Interviewer: A tryptophan on a target helix stands out at this site. The target is a phosphotyrosine protein phosphatase I domain-containing protein from Acidipropionibacterium.

Target sequence: MTFTIHFVCTANICRSAYAGLRAPTVLGRGFDCSSSGIQARPGLPMDPQMAAQLRTRGIRAGGHLSRPTAAGDVREADLVLTMASWHRTLILEEWPEAVTRVFTLPQFVASARSTPLAEAGTSRGGIIGSAYRHRVPARSVGDVTDPYGRGPEAAGACALTLDKLLIELDDLLTPPRPPRRAAD

Starting 68-residue minibinder: MLTPKELMEKAYEAQGRGLSTEAKDYIVEIARQLGFSKAQRQLLISLVFTTIYAGKKPDLEEILAKVR

Modelled complex:
């Protein structure tokens, strides 16, 4: 059974495009990752400076084409992670029924970390549900800054920020296995 | 109180720093001051960001002509 994560930013050429292609190399097996943009033109390739960041990590950006966020992306994903709080706001204005599973990426990480481990349990559904009940305001944790048009240093900083958040996401969604009993 | 033209300049400056939520807040204030409907507000947001991602500075009067 595959757990689906959908990443959203503005144009789907920088942040969400990077995260969608990077996340499979960070998360364990059993995840499907995809991306879109709340204001995307369809059919644009990844921003060249962000694609260069993927190449330094051994990941090819070829084949990525930007696309606007559609109802199926929101309704069918197990978790929707946006790069900025206004992306989350616009999604929830259109699809308010998704409120329990749409977060900004920084918000989700902060909310899930503030949750008592005993409450969340080890299931991904339990972790998301507990993160929702203990959610911090998206604006209080800040956005992933948009690197578009700001040069290679901004693209590098964005890639490092996303890497750190994706590693934290993996830690939260892939809890450690219970230790083997000594009698075995 | 910032005028719609000043708010558009602020939105452009904020997006130039990568602060897209701040930029969106300025755009929403333009819509509020001009009494735009929800549909007009969403079109305004779309036109401003599309202009910026096309590498152009948004011009208030040019964009408002497309919203109205």

Designer: That is target W86, which binder S20, K24, I45 and F49 lie against. All structures and binding effects here are computed estimates, untested by experiment.

Interviewer: Mutations are always in the binder, and the best design so far is the reference. Take L to E at position 19, in a loop, and V to L at position 28, in helix 2. Neither original residue steadily touches the target. Would this variant beat the reference?

Designer: Probably not; it is predicted to fall short. No reliable binding arrangement emerges, and the contacts don't explain why.

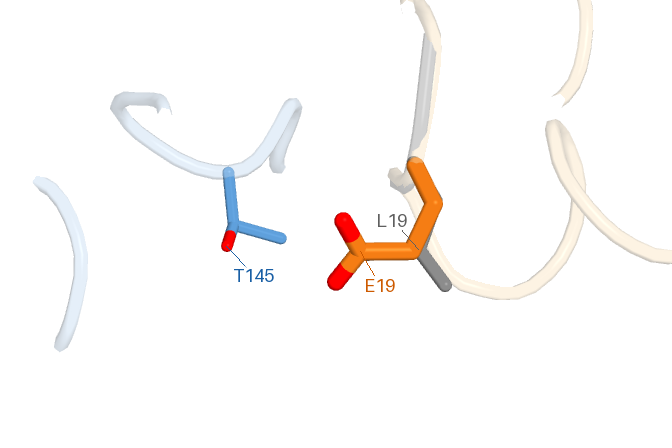
L to E at position 19 near target T145, with old side chains gray, new ones orange and target residues blue. In every panel, a dashed line is a polar contact in that particular model; only those that persist from model to model count as bonds in the text.

Interviewer: Consider R to W at position 17 and S to Y at position 20. R17 grazes target T145 and R150, while S20 packs against and hydrogen-bonds to target W86. Does binding rise, fall or hold?

Designer: It falls sharply in the prediction, leaving the placement uncertain. Tyrosine may be too bulky so close to the tryptophan.

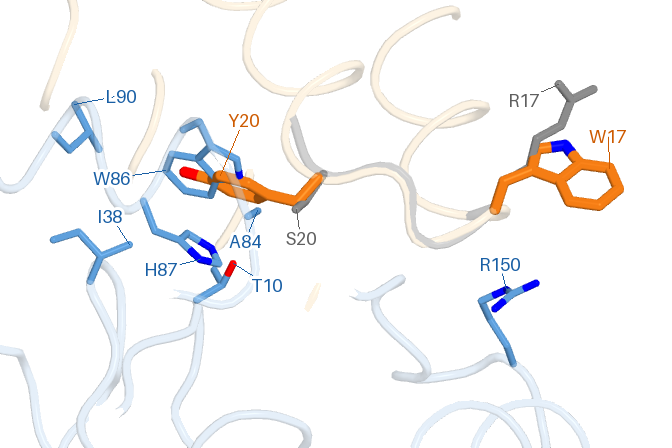
R to W at position 17 and S to Y at position 20, overlaid on the reference near target W86 and R150.

Interviewer: Y53, in helix 3, rests on target T10, A11 and Y148 and hydrogen-bonds to target D146 and Y148. With S to V at position 20 and Y to F at position 53, would binding stay the same?

Designer: No, it is expected to drop greatly, with no dependable pose. Both mutations remove a hydroxyl, so lost hydrogen bonds are a plausible cause.

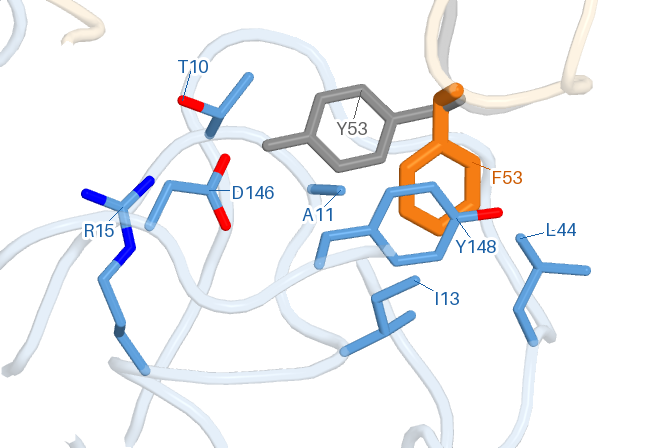
Y to F at position 53, overlaid on the reference near target D146 and Y148.

Interviewer: D25, in helix 2, forms a salt bridge with target R139, and F49, in helix 3, leans on target W86. Do D to W at position 25 and F to W at position 49 push affinity up or down?

Designer: Far down, as modeled, and the complex is uncertain. Losing the charge pair or crowding the tryptophan could be responsible.

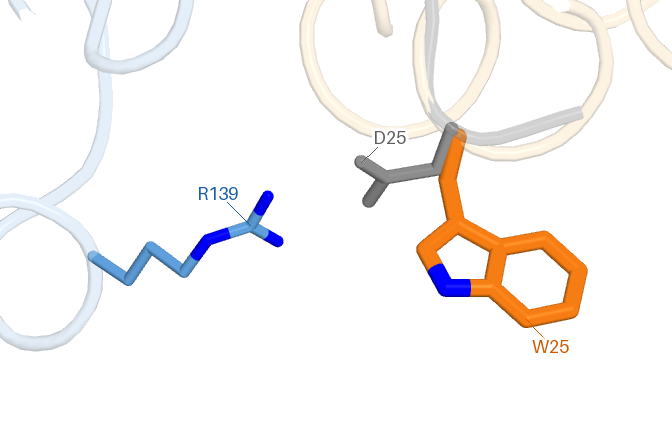
D to W at position 25, overlaid on the reference near target R139.

Interviewer: Loop residue G18 makes a backbone-to-backbone hydrogen bond with target D146. Would G to R at position 18, with Y to L at position 53, outdo the reference?

Designer: Probably not; predicted binding is far weaker, without a convincing pose. The loop may need glycine's flexibility, and leucine lacks tyrosine's ring and hydroxyl.

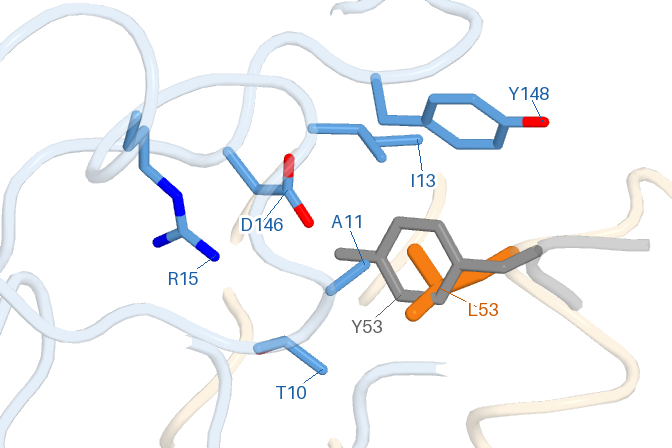
Y to L at position 53, overlaid on the reference near target T10, D146 and Y148.

Interviewer: In helix 3, Q42 hydrogen-bonds to target E93, and S46 to target Q39. What do Q to L at position 42 and S to H at position 46 do?

Designer: They raise predicted binding greatly, making this the reference. L42 only brushes target L90 and E93, while H46 keeps the bond to target Q39. Histidine may span that gap better, but neither mutation is tested alone.

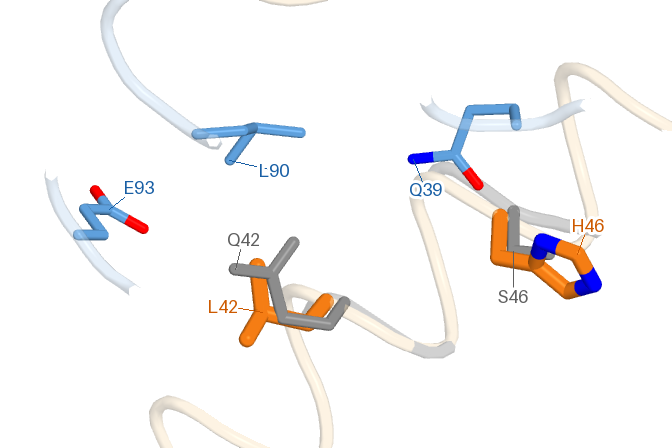
Q to L at position 42 and S to H at position 46, with target Q39, L90 and E93.

Interviewer: Q15, in helix 1, hydrogen-bonds to target D146. With Q to H at position 15 and R to L at the lightly touching position 17, is binding unchanged?

Designer: No, computed binding decreases steeply, and no trustworthy pose remains. Histidine may not reproduce glutamine's bonding geometry.

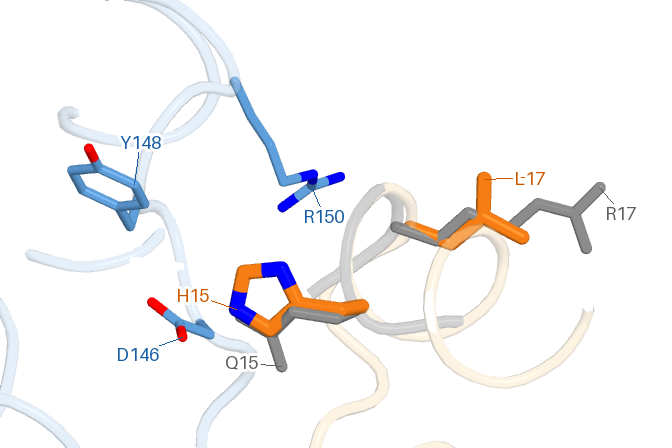
Q to H at position 15 and R to L at position 17, overlaid on the reference near target D146 and R150.

Interviewer: Now L to A at position 7, which has no steady target contact, and L to R at position 42, which has little. Up or down?

Designer: Down, by the prediction, although R42 gains a salt bridge to target E94. The contacts don't explain that; perhaps alanine supports the binder's fold less well.

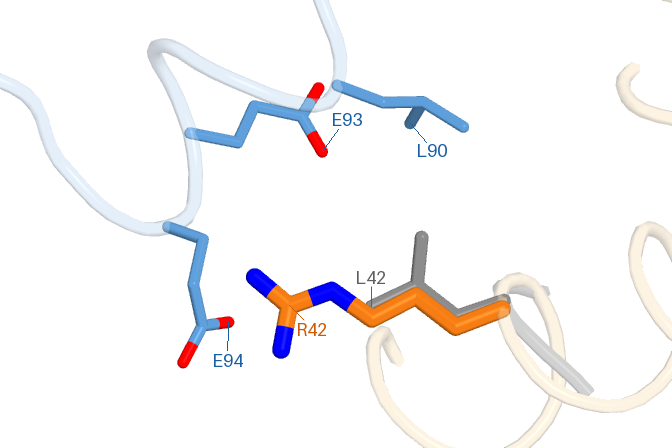
L to R at position 42, with target L90, E93 and E94.

Interviewer: Loop residue K38 just reaches target E93. Would Q to L at position 15 and K to R at position 38 beat the reference?

Designer: Probably not; the variant is predicted to trail badly and finds no clear placement. Leucine cannot hydrogen-bond to target D146, which may matter.

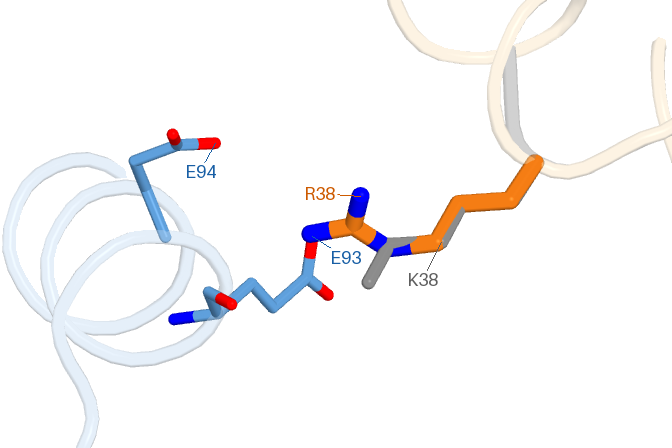
K to R at position 38, overlaid on the reference near target E93 and E94.

Interviewer: Consider G to A at position 18 and D to Q at position 25, the partners of target D146 and R139. What happens to binding?

Designer: Modeled binding drops greatly, and the pose is unreliable. Even a methyl group might strain the loop, and glutamine has no charge to pair with arginine.

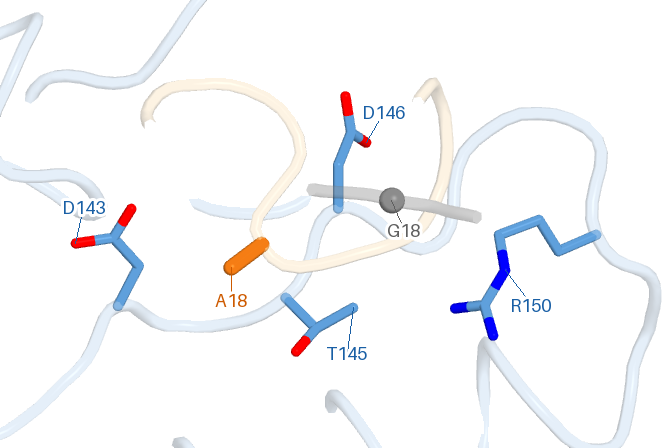
G to A at position 18, overlaid on the reference near target T145 and D146.

Interviewer: F49 now touches target T10, Q39 and W86, and Y53 keeps its contacts. Does binding hold with F to N at position 49 and Y to F at position 53?

Designer: No, a large decrease is expected, with the complex left in doubt. Asparagine gives up aromatic packing and phenylalanine a hydroxyl; either could be costly.

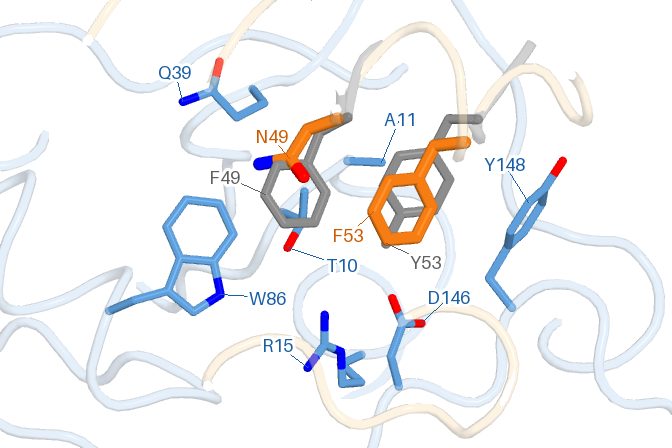
F to N at position 49 and Y to F at position 53, overlaid on the reference near target W86 and D146.

Interviewer: Which way does affinity go with Q to N at position 15, beside target D146, and L to R at position 42, near target E93?

Designer: Far down in the prediction, with no settled pose. Asparagine keeps the amide but may be too short to reach.

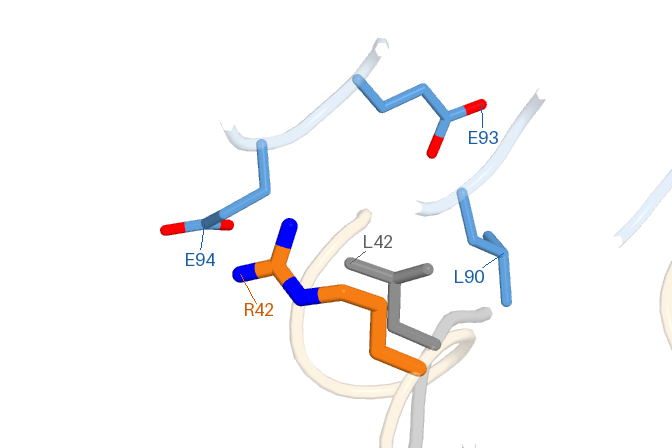
L to R at position 42, with target L90, E93 and E94.

Interviewer: K24, in helix 2, lies on target W86, near the like charge of target R139. Would K to Y at position 24, with L to R at position 42, beat the reference?

Designer: Most likely, yes, by a wide predicted margin, and it becomes the reference. Y24 packs on target W86 and L90, R42 forms salt bridges with target E93 and E94, and binder K38 settles against target E93. Less repulsion, broader packing and charge pairing may all contribute. The other variants with R42 fare worse, so its value seems to depend on the accompanying mutation.

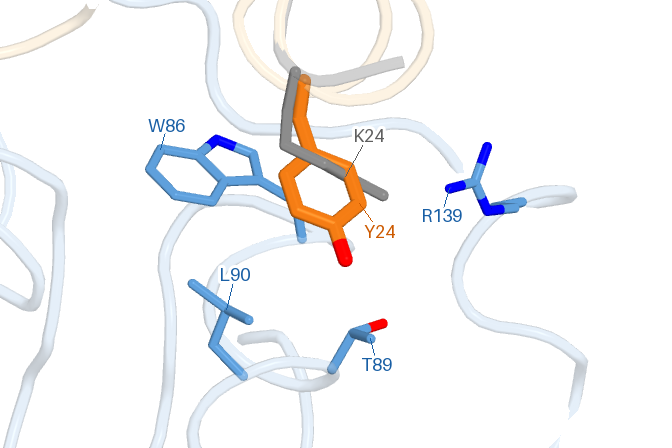
K to Y at position 24, with target W86, L90 and R139.

Interviewer: D25 still pairs with target R139, and Y53 now also touches target I13. What do D to E at position 25 and Y to K at position 53 do?

Designer: They lower predicted binding greatly. E25 keeps the salt bridge and K53 gains one with target D146, but packing on target A11 and I13 disappears, as does the bond from binder H46 to target Q39. A charge seems a poor substitute for the ring.

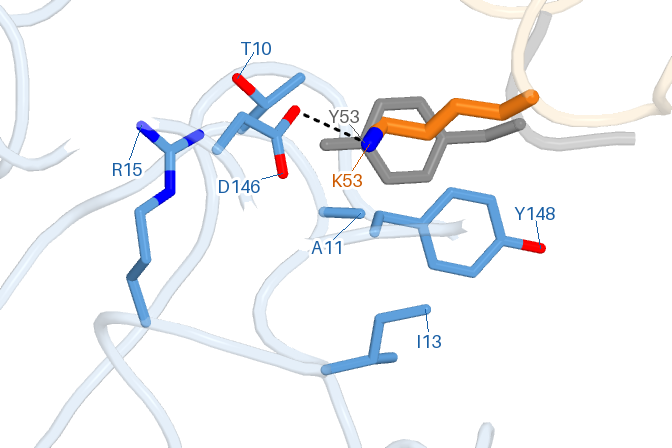
Y to K at position 53, with target A11, I13, D146 and Y148.

Interviewer: R41, in helix 3, pairs with target E93. With D to H at position 25 and R to P at position 41, would binding stay level?

Designer: No, it is computed to fall sharply. Neither new residue keeps steady contact, so both salt bridges vanish. Proline may also distort the helix.

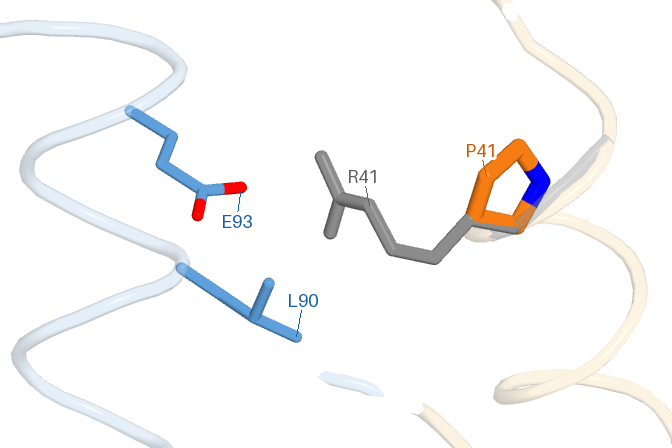
R to P at position 41, with target L90 and E93.

Interviewer: Both D25 and R42 form salt bridges. Do D to K at position 25 and R to Y at position 42 move affinity up or down?

Designer: Steeply down, as predicted, with no credible pose. Lysine would probably repel target R139, and tyrosine offers the target's glutamates no opposite charge.

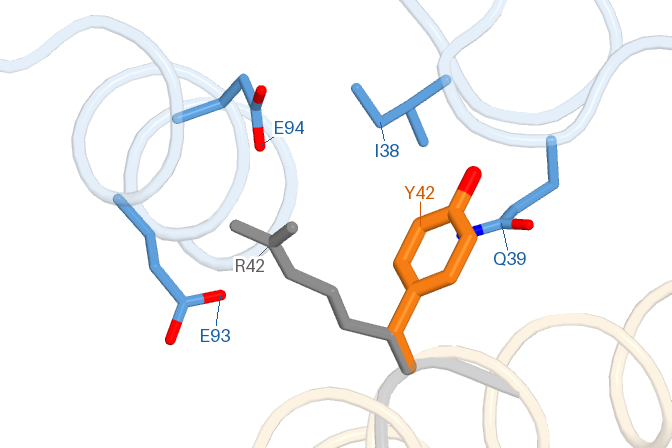
R to Y at position 42, overlaid on the reference near target E93 and E94.

Interviewer: Would R to K at position 42, facing those glutamates, and Y to S at position 53, against target Y148, beat the reference?

Designer: Probably not; it is predicted to bind less well. K42 bridges only to target E94, S53 hardly reaches target Y148, and binder I45 and F49 each lose packing. Smaller side chains probably cover this surface less fully.

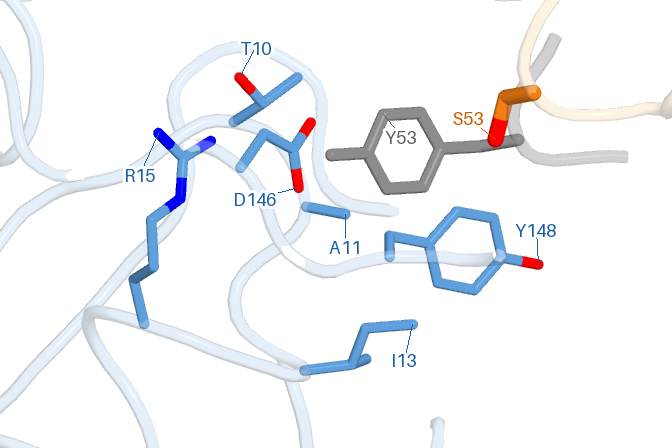
Y to S at position 53, with target T10, D146 and Y148.

Interviewer: Which design is best overall?

Designer: The one carrying K to Y at position 24, Q to R at position 42 and S to H at position 46. Its predicted binding far exceeds the start's, and its interface is modeled with confidence.

Final sequence: MLTPKELMEKAYEAQGRGLSTEAYDYIVEIARQLGFSKAQRRLLIHLVFTTIYAGKKPDLEEILAKVR

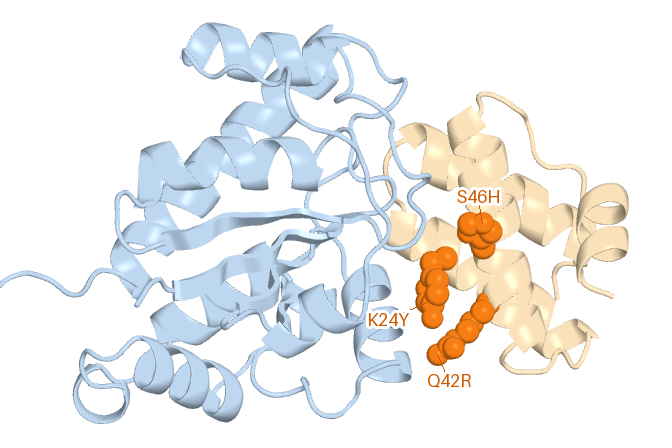
The final complex, with the target pale blue, the binder pale orange and side chains that differ from the start as orange spheres.

Interviewer: What does this target want from a binder?

Designer: Mutations come in pairs, so individual preferences are inferred. The predictions favor surrounding target W86 with a small, hydrogen-bonding S20 and the nonpolar surfaces of Y24, I45 and F49, with T21 bonding to the target backbone there. Target D146 is met by binder Q15, the backbone of G18, and Y53, whose ring also packs on target T10, A11, I13 and Y148. Binder H46 supplies a hydrogen bond to target Q39.

They also favor complementary charges: binder D25 opposite target R139, and binder R41 and R42 opposite target E93, with R42 also reaching target E94. They argue against bulk at binder positions 18 and 20, replacing Q15, F49 or Y53, losing the acid at position 25, and putting proline at position 41.